How can a small helical protein cover exposed hydrophobic side chains while also satisfying the charges and backbone groups between them? This site on a TlpA disulfide reductase family protein from Kineosporia poses that problem. All structures and binding effects described here come from computation, not measurement.

Target sequence: MNDASARTLRLAPALSADRWFNTPRPLTAADLDGKVVLLYAFQMLCPLCVHEATPLVNRVHRLTRDRPGIEVVGLHTVFENHEAMGPQALAGYLGSAGVRFPVGVDRHEPGHDAPVTMRRLQLIGTPSFVPVDRQGVVRDRIFGVLSEQALISRLERMQAEAG

Starting minibinder, 83 residues: VLKMTKKEMLEKLEELVKEHGYSEKEFKEVFKDPKFSKYFDEVMDYYLKQLERYKNDPEIFEEILESAYNYFLRAILKRIRSR

A model of the two together, with the target as the first chain:
């Protein structure tokens, strides 16, 4: 059985980001080790991100930030309109949107519109939610918007798992 | 090459709303709110752009389309029911 779905994806080898915001230093795989992680891939000009997903993730972060073992991480995953979504514009957006969770900029390589983490995780676009268990295994890649209850329930279930 | 238009999506959304027990009039009334209509058009244009991006990948195209219908139906029904 092979799903690539059949291939286990892990956050650490896939995540490649720079220009971190809302964190005293760049986050590393070691910083996330042993934690349930919600990776939130977004674009500041994506209307679903702006109107629905970022407010949702702000609420999830507020509900979880005092819990050891759950980490919310944003990733500015720019695959279109590149000139309009540079790091300075992103800083302004994060301020106005009240984003307090750590945000990294998904790394670009010449010759690719889609940035590195997006390609390695095979994300369709933004918004995408990527719940990662305590062993660093990517449990899902969800394009579009979830309800707050569905997202919280996924994180809590992974946190409660033995192992 | 796959293709989807705003008109086709609206026709399907009206059908889905009717399947949930609401009328054509109730469906159309939601769009008389200019704030909702502007929001709906922004998100619709975004989904149509993503569908165009994946027009040669039927599995991803269908996944995006399903995401769009689920999202829009939920948004429309919420506004109908809040009356």
């Amino acid at each position: 059985m092979n799903d690539a779905s059949a291939r286990t994806l892990r956050l650490a080898p896939a995540l490649s980001a720079d220009r971190w915001f809302n964190t005293p230093r760049p986050l590393t795989a070691a910083d996330l080790d042993g934690k349930v992680v919600l990776l939130y891939a977004f674009q500041m000009l994506c209307p679903l991100c702006v109107h629905e997903a970022t407010p949702l993730v702000n609420r999830v972060h507020r509900l979880t930030r005092d819990r050891p073992g759950i980490e919310v991480v944003g990733l500015h995953t720019v695959f279109e309109n590149h000139e309009a979504m540079g790091p300075q514009a992103l800083a302004g957006y994060l301020g106005s949107a009240g984003v307090r969770f750590p945000v990294g900029v998904d790394r670009h390589e010449p010759g690719h519109d889609a940035p590195v983490t997006m390609r390695r995780l095979q994300l369709i676009g933004t918004p995408s939610f990527v719940p990662v268990d305590r062993q660093g295994v990517v449990r899902d890649r969800i394009f579009g918007v979830l309800s707050e209850q569905a997202l919280i329930s996924r994180l809590e279930r992974m946190q409660a798992e033995a192992g | 090459v796959l293709k989807m238009t705003k008109k086709e999506m609206l026709e399907k959304l009206e059908e889905l709303v009717k399947e949930h027990g609401y009328s054509e009039k109730e469906f159309k009334e939601v769009f008389k709110d200019p704030k909702f209509s502007k929001y709906f058009d922004e998100v619709m244009d975004y989904y149509l752009k993503q569908l165009e991006r994946y027009k040669n990948d039927p599995e991803i195209f269908e996944e995006i389309l399903e995401s769009a219908y689920n999202y829009f139906l939920r948004a429309i029904l919420k506004r109908i029911r809040s009356r």

The target offers nonpolar surface at Pro47, Leu48, Phe79, Ile124 and Phe143, and polar partners at His51, Glu52, Glu80 and Thr126. The binder faces them with its third and fourth helices. Each trial edits the working design, the best binder so far, and is compared with it.

What does Tyr47→Trp do in the binder's third helix? The variant is expected to be a much weaker binder and is dropped. Both rings rest against target Leu48 and Phe143, but binder Tyr46 now reaches target Leu48, while binder Ser67 loses target Phe143. The larger indole may be disturbing the fit of its neighbours.

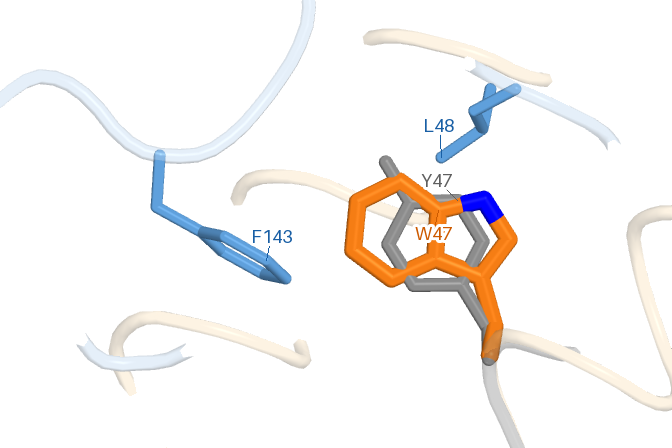
Tyr47→Trp, with the old side chain gray, the new one orange, and target Leu48 and Phe143 blue. In every panel, a dashed line is a polar contact in that particular model; the text counts only contacts that most of the models share.

How does the fourth helix respond to Ser67→Pro? The edit is predicted to be harmful, so serine stays. Serine lies against target Phe143, whereas proline makes no lasting contact. Proline also lacks the amide hydrogen that a helix uses for hydrogen bonding, so it may distort this segment.

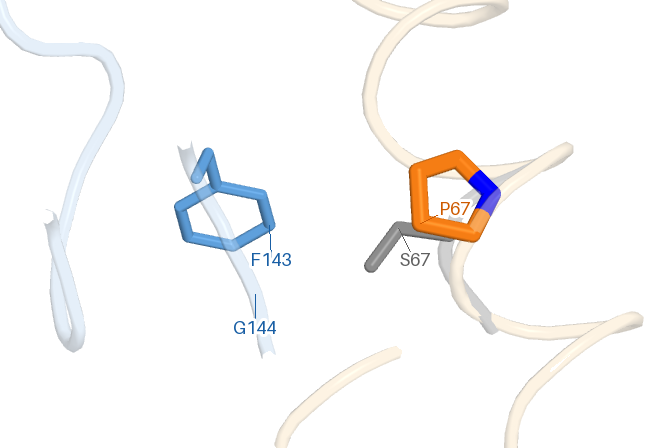
Ser67→Pro beside target Phe143 and Gly144.

What follows from Glu42→Tyr/Tyr47→His/Ile64→Val? The set is predicted to be severely damaging and is discarded. In the working design, Glu42 hydrogen-bonds to target His51, Tyr47 covers target Leu48 and Phe143, and Ile64 meets target Ile124 and Phe143. The variant cannot be placed reliably. Shrinking two side chains around target Phe143 is a possible cause, but no edit is isolated.

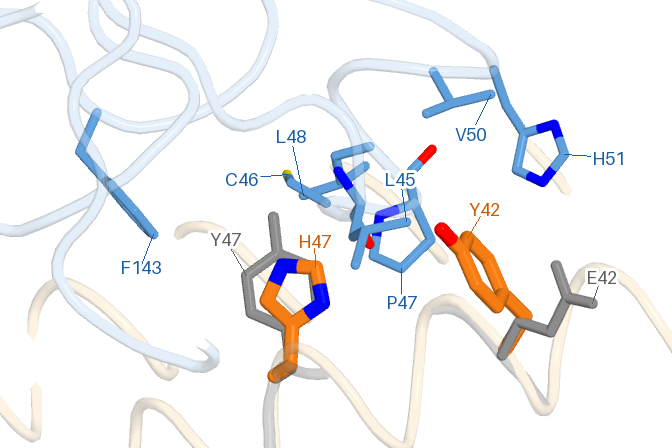
Glu42→Tyr/Tyr47→His laid onto the earlier pose, near target Pro47, Leu48, His51 and Phe143.

How does Tyr39→Lys fare in the third helix? It is predicted to be helpful and enters the working design. Tyrosine leans on target His51 and hydrogen-bonds to target Glu52. Lysine keeps the first contact and turns the second into a salt bridge. Its flexible chain and positive tip probably suit this pairing of a ring and a carboxylate.

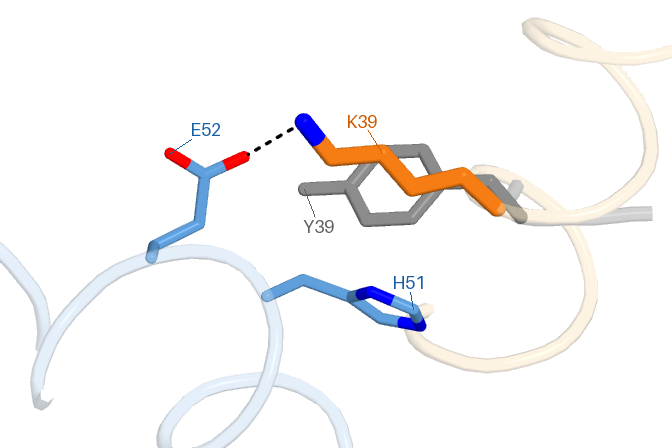
Tyr39→Lys with target His51 and Glu52.

What happens farther along that helix with Tyr54→Glu? The result is far inferior by the score, and tyrosine remains. Its ring lies on target Ile124 while its hydroxyl bonds to that residue's backbone. With glutamate, no dependable binding arrangement emerges. A short, charged side chain is presumably a poor cover for this nonpolar patch.

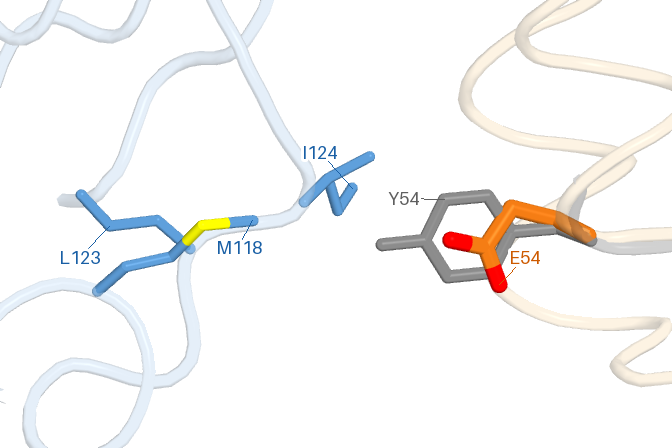
Tyr54→Glu laid onto the earlier pose, near target Met118, Leu123 and Ile124.

Where does Lys39→Arg/Tyr54→Phe/Ser67→Tyr lead? This design is expected to be a much weaker binder and is set aside. Arginine still touches target His51 but, despite its charge, loses the salt bridge to target Glu52. Phenylalanine stays on target Ile124 without the backbone hydrogen bond, and the new tyrosine meets target Phe143 as serine does. The lost polar bonds and the added bulk could each contribute.

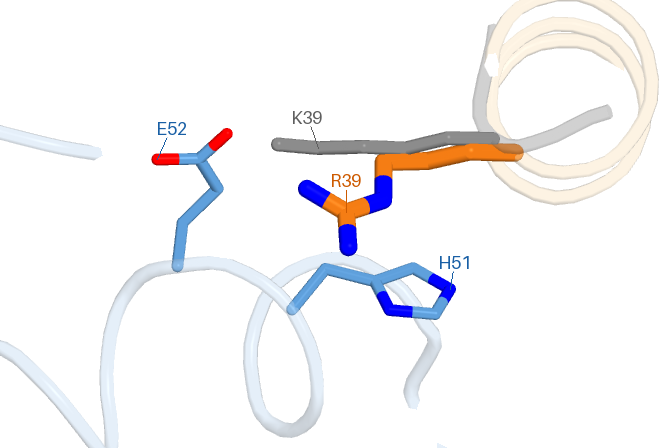
Lys39→Arg next to target His51 and Glu52.

What about Lys39→Thr/Arg53→Thr/Glu63→Arg? Together they are predicted to be harmful, and none is kept. Binder Thr39 retains target His51 but has no salt bridge. Binder Thr53 loses target Phe79, as does binder Gln50. Where binder Glu63 rests on target Ile124, arginine only grazes it and target Arg141. Contact thins in several places, so the blame cannot be assigned.

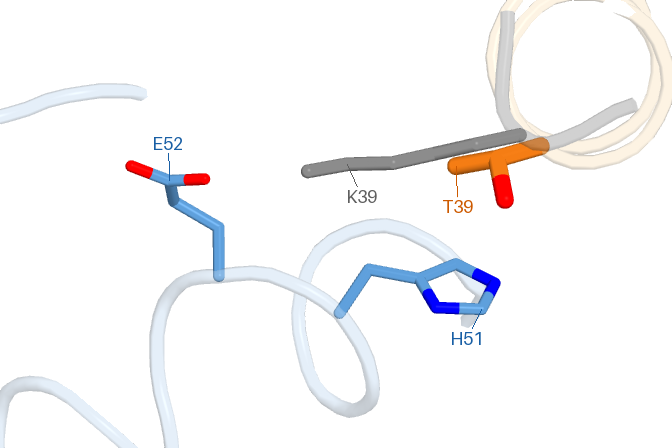
Lys39→Thr with target His51 and Glu52.

How does the third helix take Lys39→Gln/Glu42→Thr/Tyr46→Met? The combination is predicted to be very damaging and is dropped. The variant has no trustworthy placement, so only the old contacts offer clues. Binder Lys39 and Glu42 bond to target Glu52 and His51 respectively. Binder Tyr46 covers target Cys46 and Pro47 and hydrogen-bonds to both the backbone and side chain of target Thr126. Methionine lacks the hydroxyl for that role, which may explain part of the loss.

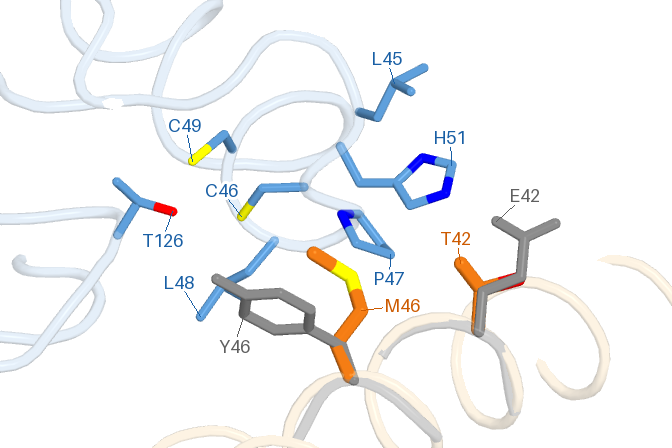
Glu42→Thr/Tyr46→Met laid onto the earlier pose, near target Cys46, Pro47, His51 and Thr126.

What does Arg53→Tyr do alone? It is inferior by the score, so arginine stays. Arginine lies against target Phe79, but tyrosine finds no stable partner, and binder Gln50 loses that ring too. The same contacts vanish in the variant with threonine here, suggesting that reach and flexibility matter more than aromatic character.

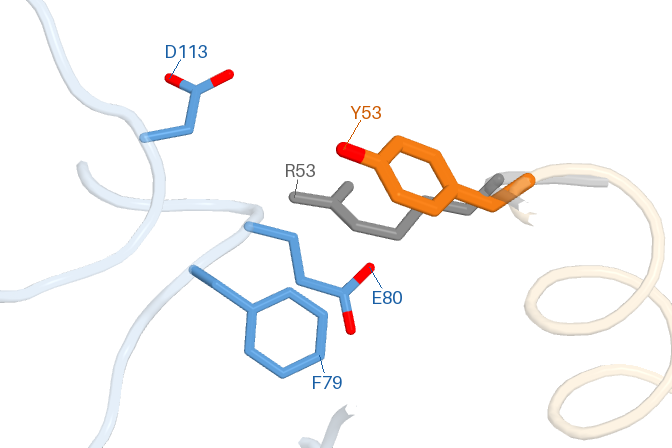
Arg53→Tyr near target Phe79, Glu80 and Asp113.

How does Lys39→Arg/Tyr54→Phe/Glu63→Pro compare? The variant is expected to be a far weaker binder and is discarded. Arginine again keeps target His51 without bridging to target Glu52. Phenylalanine loses the hydrogen bond and scarcely reaches target Ile124, while proline gives up glutamate's contact with the same residue. Proline may also bend the fourth helix, though its share cannot be separated.

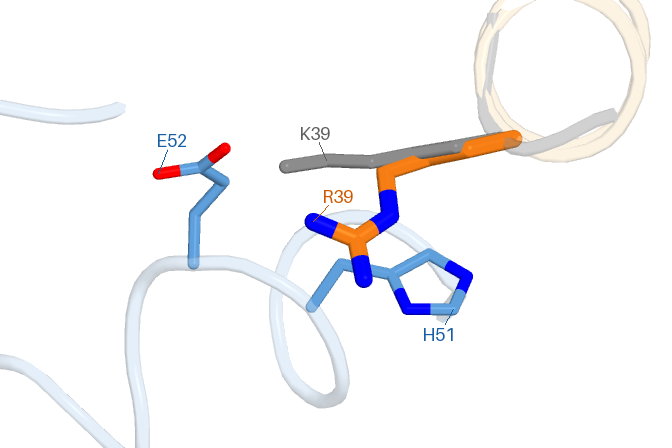
Lys39→Arg beside target His51 and Glu52.

What comes of Val43→Ile/Lys49→Arg/Arg74→Ala? The set is predicted to be advantageous, and all three edits join Lys39 in the working design. In the third helix, valine touches target Pro47 and Leu48, and isoleucine, one carbon larger, reaches target His51 as well. Binder Arg49 preserves the salt bridge to target Glu80. In the fourth helix, alanine gives up only a glancing contact with target Val145. Fuller packing by isoleucine is a plausible explanation, but the gain belongs to the set.

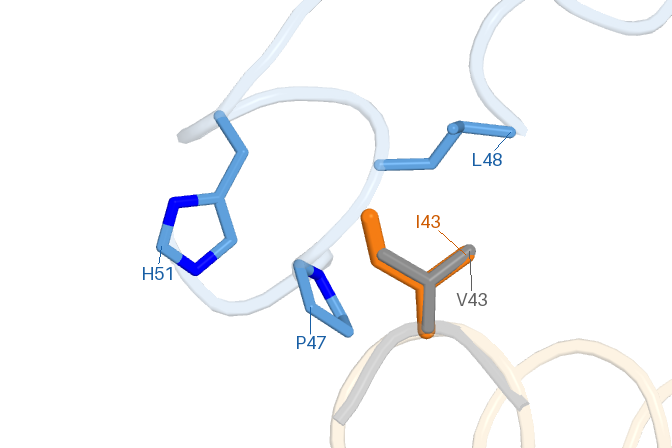
Val43→Ile against target Pro47, Leu48 and His51.

What is the effect of Glu42→Arg/Arg53→Lys/Tyr54→Phe? It is predicted to be harmful, leaving the working design unchanged. Binder Arg42 only brushes target Pro47 and His51, without glutamate's hydrogen bond, and binder Ile43 loses target His51. Lysine makes only faint contact with target Phe79, and phenylalanine rests on target Ile124 without bonding to its backbone. Several small losses may be adding up.

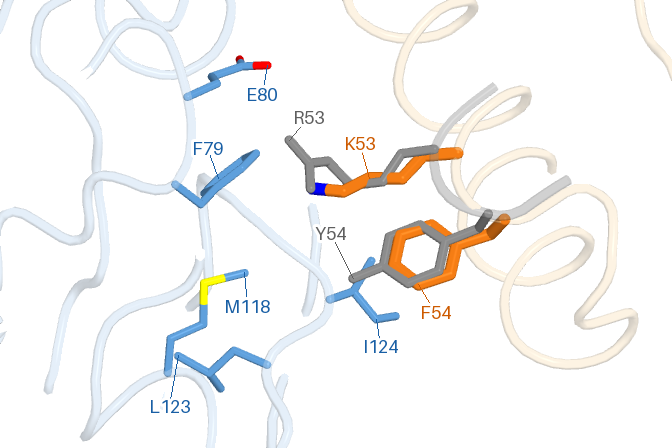
Arg53→Lys/Tyr54→Phe near target Phe79, Glu80 and Ile124.

Does Glu14→Leu/Phe61→Trp/Arg79→Gln alter the picture? These edits are predicted to be harmless, but they bring no gain and are not kept. Binder position 14 is in the first helix, and the other two are in the fourth. None engages the target consistently before or after, which fits the unchanged outcome.

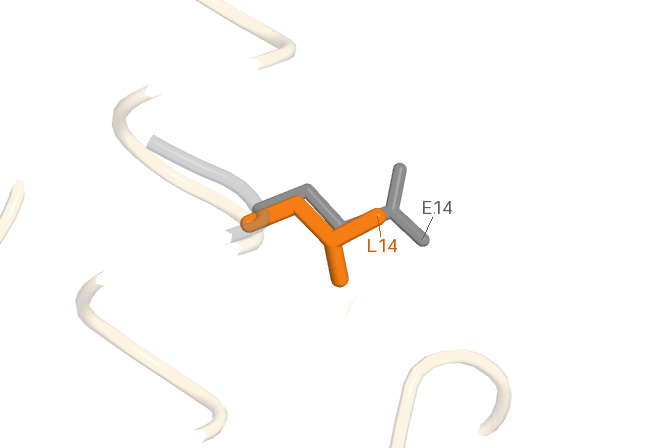
Glu14→Leu, with no target residue near enough to draw.

How does Glu42→Ser/Glu63→Gln/Ile64→Val turn out? It is predicted to be tolerated, about level with the working design, which stays. Serine loses the hydrogen bond to target His51 and just skims target Pro47. Glutamine keeps the contact with target Ile124, while valine lets go of that residue but holds target Phe143. The lost contacts appear dispensable in this setting.

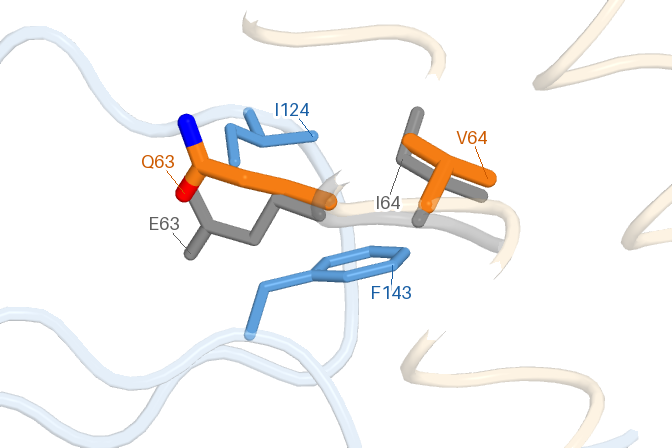
Glu63→Gln/Ile64→Val with target Ile124 and Phe143.

What does Val1→Gly change? It is predicted to be neutral, and valine is retained. This residue sits in a loop at the binder's amino terminus, and neither version has a lasting contact with the target, so there is probably little at stake.

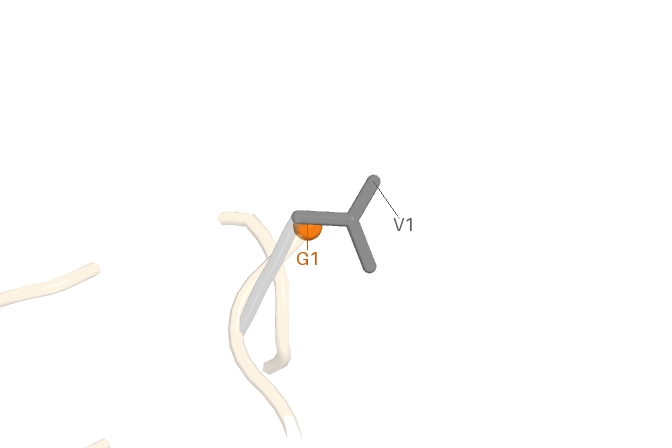
Val1→Gly, with no target residue within drawing distance.

What results from Ile43→Ser/Tyr54→Phe/Ile64→Trp? The variant is far inferior by the score and is dropped. Tryptophan keeps target Phe143, adds target Phe79 and Gly125, and trades packing on target Ile124 for a backbone hydrogen bond. However, phenylalanine hardly meets target Ile124, and serine retains only target Pro47. Binder Lys39 and Glu42 also lose their hold on the target's His51 and Glu52 patch. Adding bulk on one side while removing it on the other may tilt the binder.

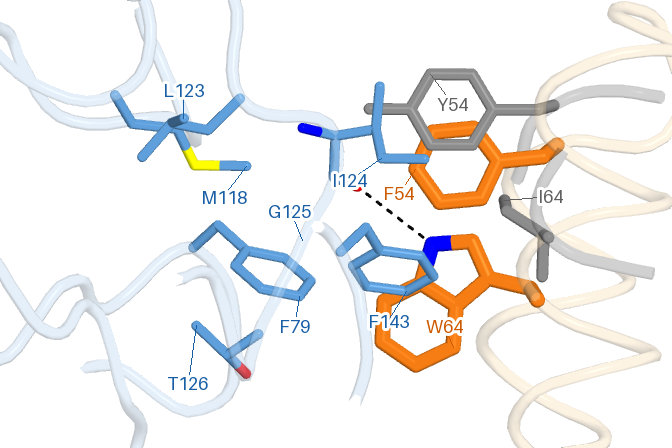
Tyr54→Phe/Ile64→Trp among target Phe79, Ile124, Gly125 and Phe143.

How does Lys39→Met/Tyr54→Phe/Glu63→Ile fare? The set is predicted to be tolerated, with no clear gain, and is not adopted. Methionine keeps target His51 without the salt bridge, and both phenylalanine and isoleucine lie on target Ile124. Tyrosine's hydrogen bond disappears, as does one from binder Gln50 to target Glu80, but binder Arg53 now bonds to the backbone of target Ile124. That replacement, perhaps with isoleucine's nonpolar surface, may offset the losses.

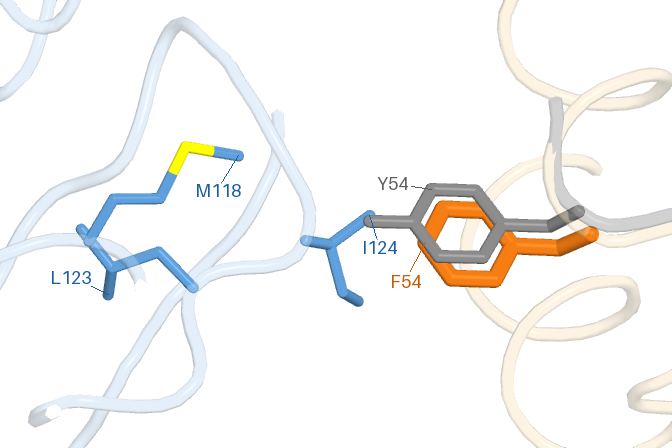
Tyr54→Phe beside target Met118, Leu123 and Ile124.

The best design overall carries Tyr39→Lys/Val43→Ile/Lys49→Arg/Arg74→Ala. It is expected to be a stronger binder than the starting design, and its interface is modelled with confidence.

Final sequence: VLKMTKKEMLEKLEELVKEHGYSEKEFKEVFKDPKFSKKFDEIMDYYLRQLERYKNDPEIFEEILESAYNYFLAAILKRIRSR

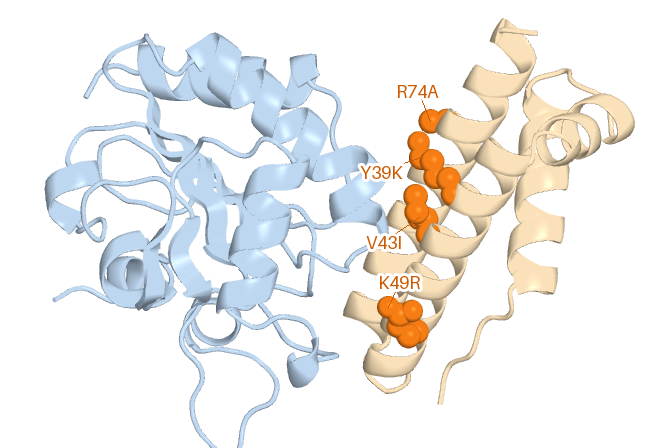
The final complex, with the target pale blue, the binder pale orange, and side chains that differ from the start as orange spheres.

The predictions favor a closely fitted nonpolar centre. Binder Ile43 covers target Pro47, Leu48 and His51, while binder Tyr47 spans target Leu48 and Phe143. Binder Tyr46 and Tyr54 combine ring packing with hydrogen bonds to target Thr126 and Ile124 respectively. Phenylalanine at binder position 54, never tried alone, breaks even only in a variant where Arg53 supplies the missing bond.

Around that centre, they favor long, positive side chains on the binder: Lys39 at target Glu52, Arg49 or lysine at target Glu80, and Arg53 along target Phe79. Charge alone seems insufficient at binder position 39, where arginine misses the salt bridge and methionine is tolerated in one combination. Binder positions 42, 63 and 64 accept some modest changes, and the edits tried wholly away from the interface make little difference.

The predictions disfavor tryptophan at binder position 47, tyrosine at 53, glutamate at 54 and proline in the contacting part of the fourth helix. They also weigh against combinations that win new contacts on one side of the site while releasing the other.